Target, a MYND-type domain-containing protein from Mycena: MASQLTIQVSMHGGNARTCNVFLKNPIPAQVKDNLMLLDGWAQKSVMGIGFDMKHSQRWPCEICEEPARDVLFDPRPSLQPENPIVMLDIHHLCEARSGPCHTAVHESVRHRALAMGIPAPPPLPPASKSPEKSQMSPATGSSCAKCQRESTSEDRKMMRCSRCKLTRYCSVDCHAEDWARHGKTCKMIQSVTWSGFPDPTSTKQNEITFGMPGAFK

Starting design, a 94-residue minibinder: SKYIYFFVIFNFKEGGEDFVAKFEFELDDGKVKAVLKITKTKDGKDTSTEIDFDSDDFKNVNANSPSEVVEYIKNILKEKYPDGVDDADIEIGN

The site consisted mostly of target loops, with a short helix carrying V172 and H175. Binder strand 5 paired backbone to backbone with target R160 and S162, while strands 1 to 3 met target F210 and F216. Below, residues numbered up to 94 are the binder's and higher ones the target's. All structures and binding changes were computed, not measured.

In the first step, the E26V variant was predicted to bind more weakly than the incumbent, the best design so far. E26, on strand 2, had rested against target F216. The valine variant could not be placed confidently, so whether length or charge was missed remained unclear.

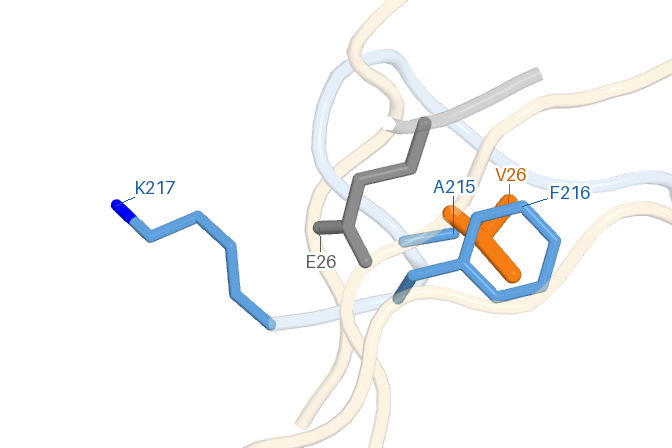
E26V overlaid on the incumbent's pose near target A215, F216 and K217, with the old side chain gray, the new one orange and the target blue. These views use one predicted model apiece and draw its polar contacts as dashes; the text counts only contacts that most of the models share.

When Y5F, E26D, A63P and I92F were combined, predicted binding worsened. Y5 and E26 had touched F216, loop residue A63 had no steady contact, and I92 had sat among M159, Y169, V172 and H175. A phenyl ring may have crowded that pocket, but no reliable pose emerged and no mutation could be singled out.

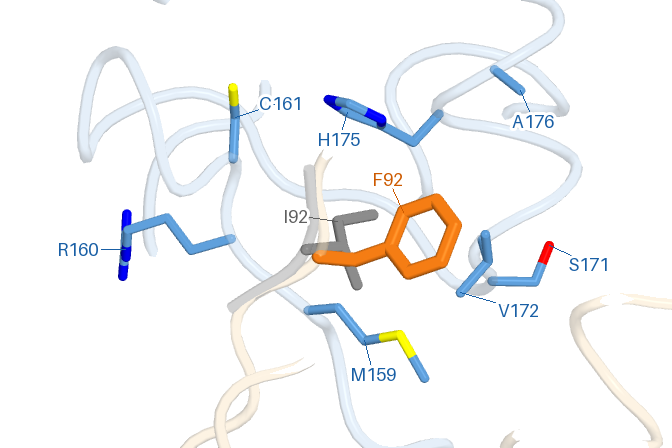
I92F overlaid on the incumbent's pose, with target M159, V172 and H175.

Against the target, E26N with I90L was modelled to perform worse than the incumbent. The pair shortened and neutralized a side chain beside F216 and reshaped one that had lain on M159 in the strand pairing. The variant's placement was uncertain, and either change could have been responsible.

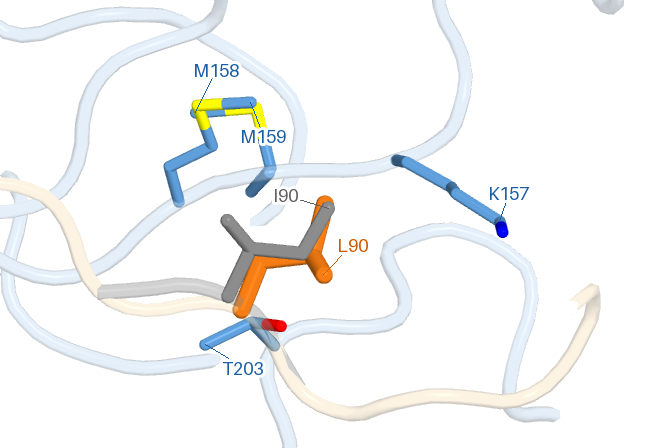
I90L near target K157, M158 and M159.

The K74R variant was a stronger predicted binder and became the incumbent. The mutation kept a positive charge on the binder's helix. Neither lysine nor arginine touched the target steadily, so the contacts did not explain the gain.

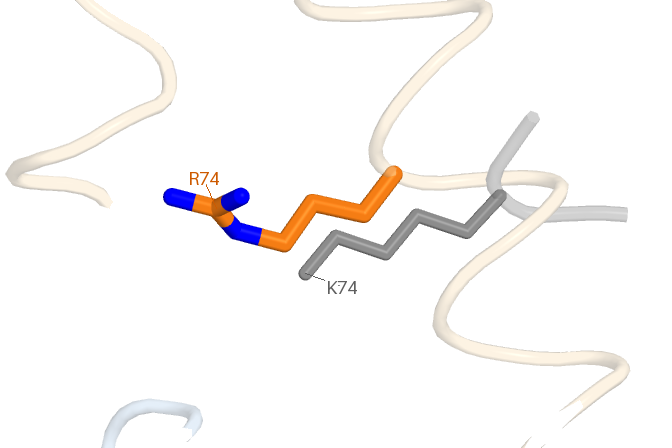
K74R, with no target residue close enough to draw.

With F6W, computed binding declined. F6, on strand 1, had made a hydrophobic contact with V172 of the target helix. The tryptophan variant had no dependable pose, perhaps because the larger ring did not fit there.

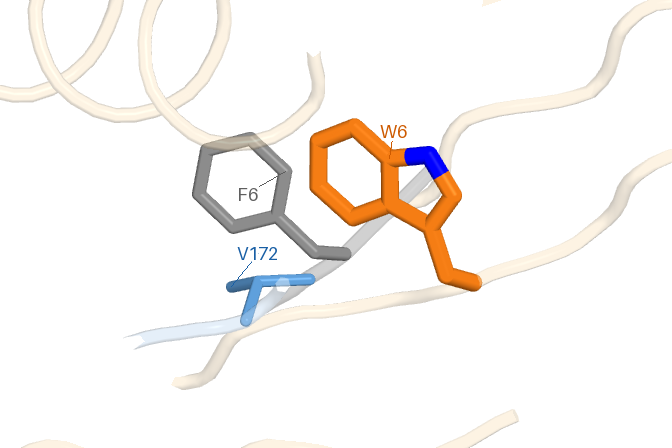
F6W beside target V172.

P66T was predicted to perform far worse than the incumbent. P66, in the binder's helix, had nestled against V172 and D173. Threonine replaced a rigid, nonpolar ring with a hydroxyl-bearing side chain, and the model no longer settled on a pose. Proline's shape or its restraint on the backbone probably mattered.

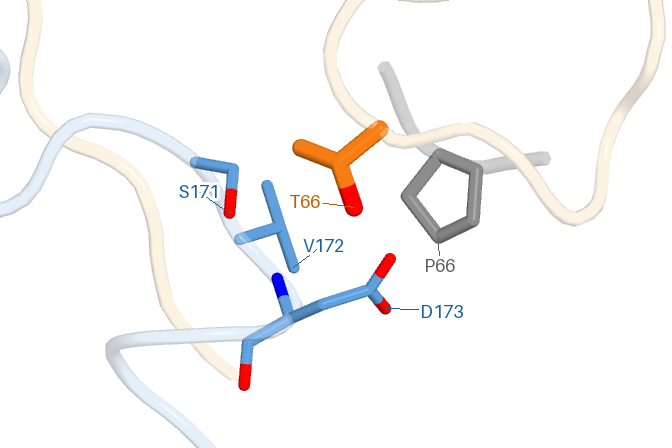
P66T overlaid on the incumbent's pose, with target S171, V172 and D173.

The A34E and D86Y variant was a much weaker predicted binder, with no trustworthy pose. A34, on strand 3, had only grazed F216, and loop residue D86 had hydrogen-bonded to K157 through its backbone. Neither side chain had contributed much directly, so the added bulk or altered charge may have disturbed the binder's own fold.

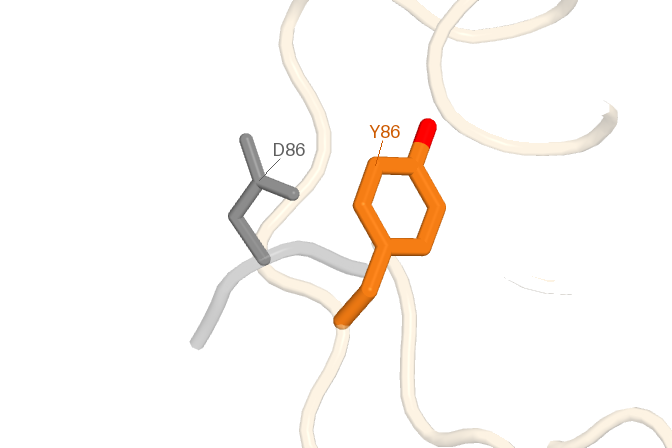
D86Y overlaid on the incumbent's pose, with no target residue in range.

When I90L was tried alone, predicted binding worsened. Leucine kept both the contact with M159 and the backbone pairing with R160. Elsewhere, E91 came against R160 and P66 lost touch with D173. Isoleucine's β-branched side chain favors strand geometry, which may explain why its isomer served less well.

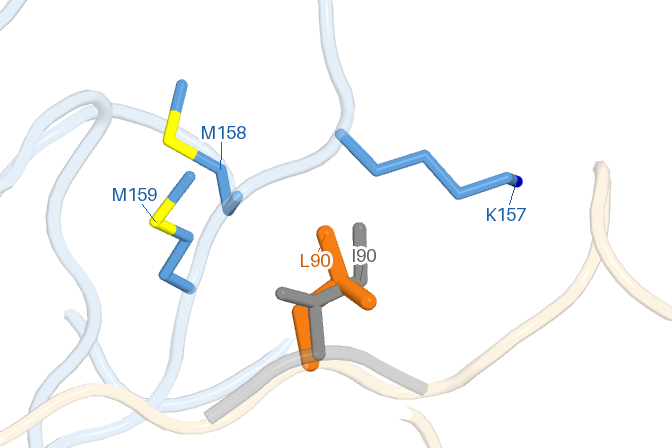
I90L beside target K157, M158 and M159.

F7H performed on par with the incumbent in the prediction. On strand 1, F7 had simply leaned on S162, whereas histidine hydrogen-bonded to S162 and the F210 backbone and also touched G211. N94 gained a hydrogen bond to H175 and contact with A176, while P66 lost D173. The extra polar contacts brought no net benefit, and the mutation was not kept.

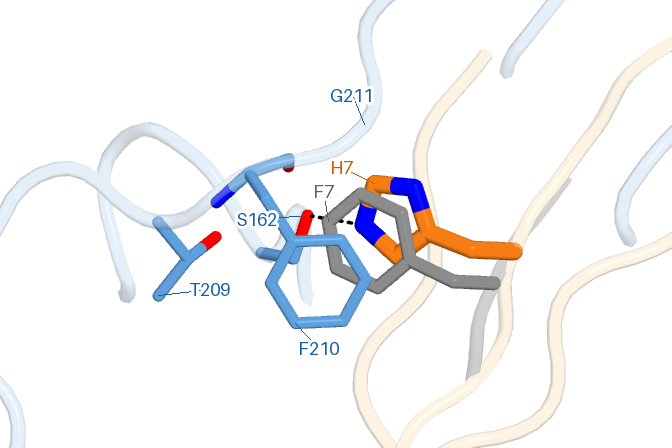
F7H with target S162, F210 and G211.

The variant pairing F7H with E91D was a stronger predicted binder, and both mutations were kept. H7 again hydrogen-bonded to S162 and touched F210. On strand 5, E91 had formed a salt bridge with K165 and a hydrogen bond with S162; the shorter aspartate bridged to R160 and still touched S162. On the helix, S67 gained a hydrogen bond to D173 and E71 a salt bridge with R156, although R74 now lay near that same positive charge and D86 lost its bond to K157. Since F7H alone had been neutral, the gain appeared to come from E91D, at least alongside H7.

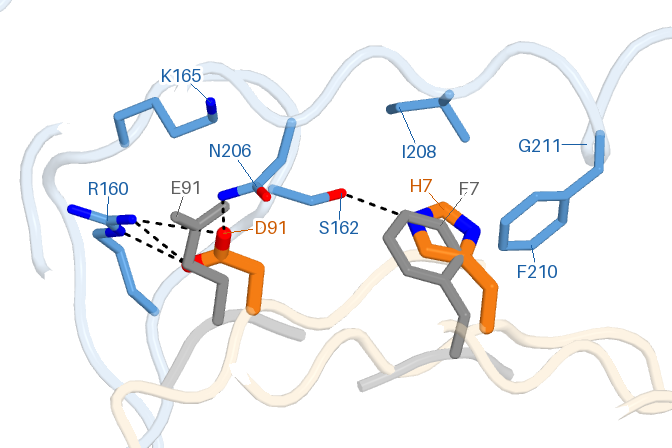
E91D and F7H with target R160, S162, K165 and F210.

With Y5R and I92L together, modelled binding fell sharply and the pose became unreliable. Y5 had by then been lying on G211, and I92 filled the pocket by M159 and V172 while pairing with R160 and S162. A new charge on strand 1 or a differently branched residue in the pocket could each have been the cause.

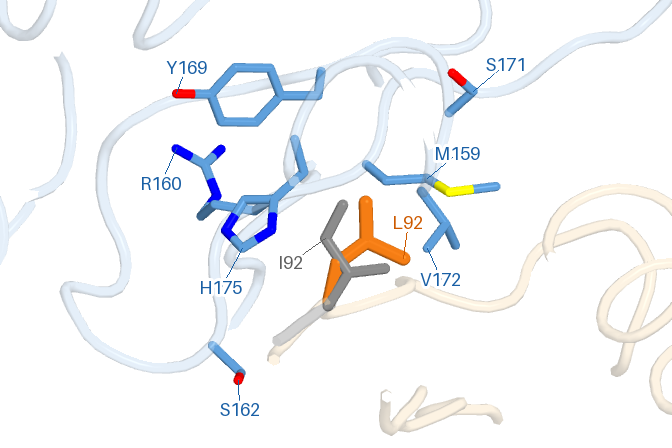
I92L among target M159, Y169, V172 and H175.

F10W with D28K was predicted to outperform the incumbent and replaced it. These mutations enlarged an aromatic residue on strand 1 and reversed a charge on strand 2. Neither position contacted the target steadily before or after, so any effect was presumably indirect.

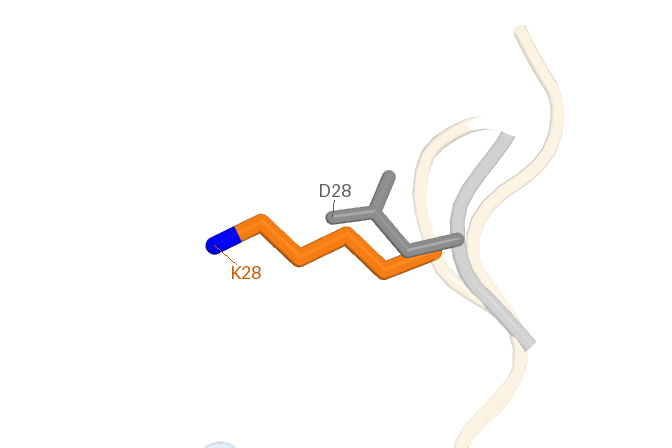
D28K, with no target residue near enough to show.

The E24D and N94T variant was about equal to the incumbent in predicted binding and was set aside. On strand 2, E24 had reached both F210 and F216, but aspartate merely brushed F216. At the C terminus, threonine preserved asparagine's hydrogen bond to H175 and contact with A176, and fitted more closely against H175. The changes may have cancelled, or both may have been minor.

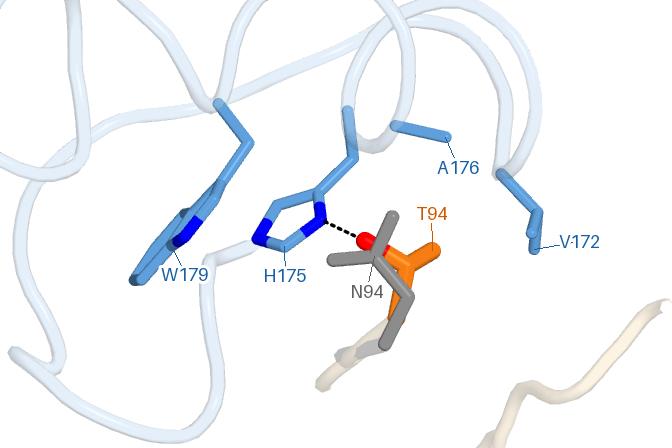
N94T with target V172, H175, A176 and W179.

With N11S, predicted binding held, and the incumbent stayed. This exchange of small polar residues on strand 1 neither made nor broke a steady target contact.

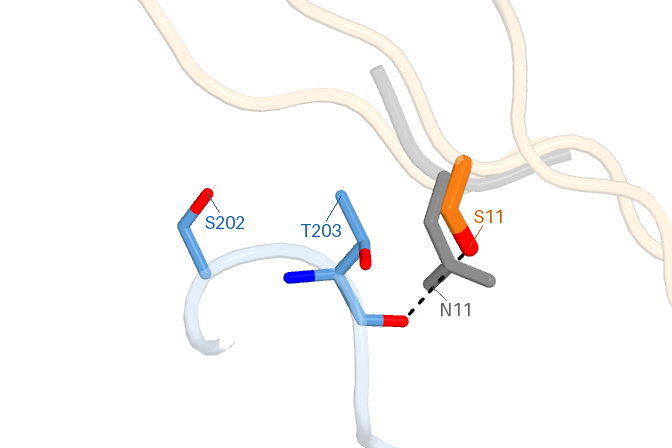
N11S near target S202 and T203.

E26D with D91I was modelled to perform far worse than the incumbent, and its pose was uncertain. E26 had touched F216, and D91 had by then been forming salt bridges with both R160 and K165. Isoleucine could not balance those charges, a plausible cause, though the shortened side chain at position 26 may have shared the blame.

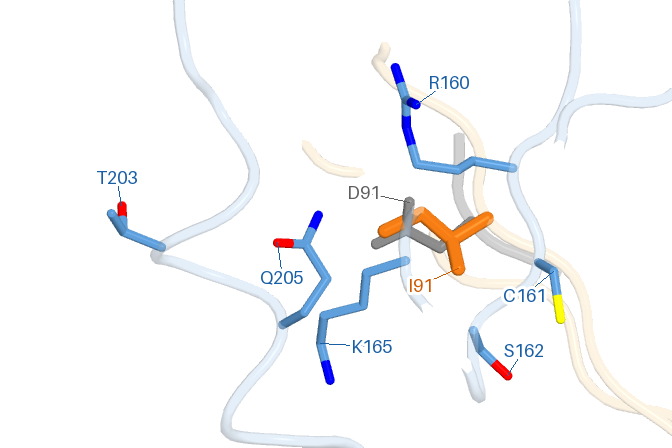
D91I with target R160, S162, K165 and Q205.

The variant carrying E24D, V35Y, E71D and R74Q bound much like the incumbent in the prediction and was not adopted. D24 kept F216 but lost F210, and on strand 3, Y35 touched F216 less than valine had. D71 preserved the salt bridge with R156, while Q74 removed the like charge beside R156 along with most of that contact. Relieving the apparent repulsion gave no net gain in this combination.

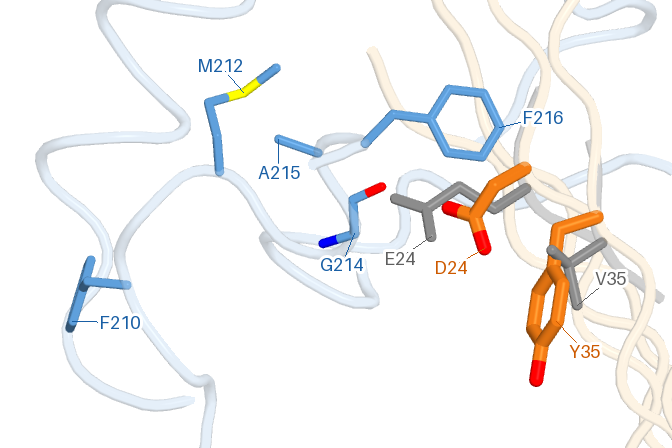
E24D and V35Y with target F210, M212 and F216.

When K22I, E24M, A34K and I92L were combined, computed binding dropped steeply. K22 and E24 had lain against F210, E24 and marginally A34 against F216, and I92 in its pocket. No confident placement was found, so the individual effects stayed unresolved, but this was another large loss involving I92L.

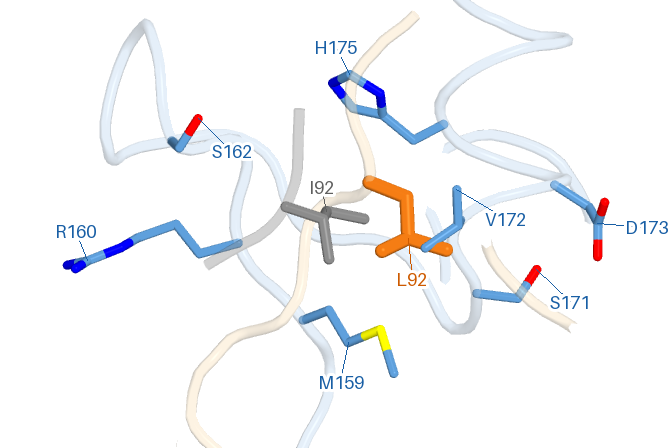
I92L overlaid on the incumbent's pose, with target M159, V172 and H175.

K31D, T49E, F53L and N94T together were predicted to perform better than the incumbent, and all were kept. Positions 31 and 49, on strands 3 and 4, and loop position 53 had no steady target contact in either design. T94 retained the H175 hydrogen bond and A176 contact, pressed against H175, and added a backbone hydrogen bond to R163. N94T had brought no gain alongside E24D, so it could not be credited alone.

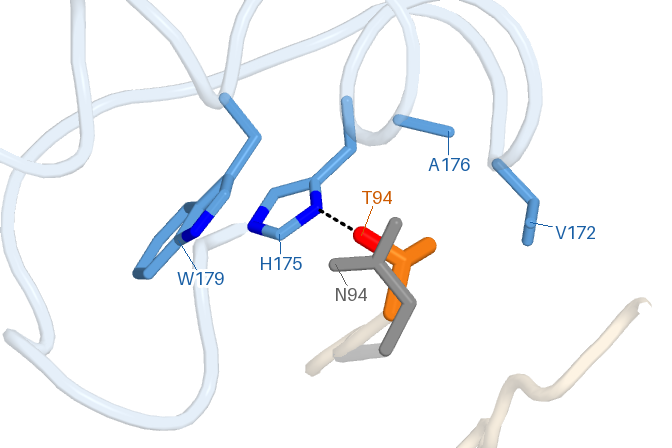
N94T beside target V172, H175, A176 and W179.

That variant was the best overall, with a confidently modelled interface and far stronger predicted binding than the start. It carried H7, W10, K28, D31, E49, L53, R74, D91 and T94.

Final design: SKYIYFHVIWNFKEGGEDFVAKFEFELKDGDVKAVLKITKTKDGKDTSEEIDLDSDDFKNVNANSPSEVVEYIRNILKEKYPDGVDDADIDIGT

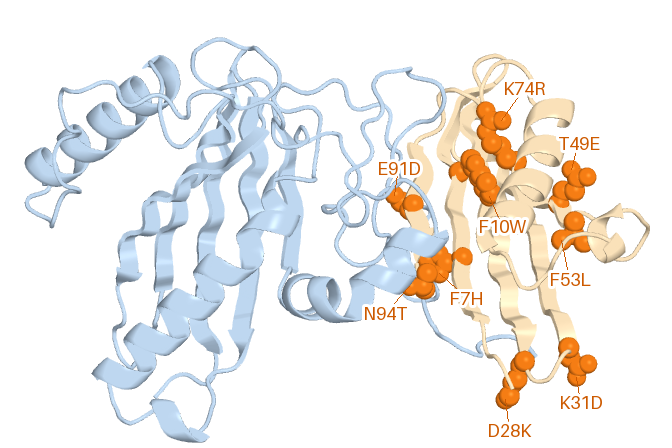
The final complex, with the target pale blue, the binder pale orange and side chains that differ from the start as orange spheres.

For this target, the predictions favored a binder strand paired with R160 and S162, alternating β-branched hydrophobic residues with acidic ones. I90 lay on M159, and I92 filled the pocket formed by M159, V172 and H175. D91 met R160 and K165, and D89, which was never varied, met K157. Around that strand, the best model had F6 and P66 against V172, S67 bonded to D173, an acid at 71 facing R156, and polar residues at 7 and 94 bonded to S162 and H175. The long side chains of K22, E24, E26 and K33 covered F210 and F216, though a shorter acid at 24 appeared tolerable.

The predictions argued directly against leucine at 90, tryptophan at 6, valine at 26 and especially threonine at 66. Replacing I92 or removing the acid at 91 also looked costly, although these were tested only alongside other mutations. Some predicted gains came from positions without steady target contact, which made the rest of the scaffold worth varying too.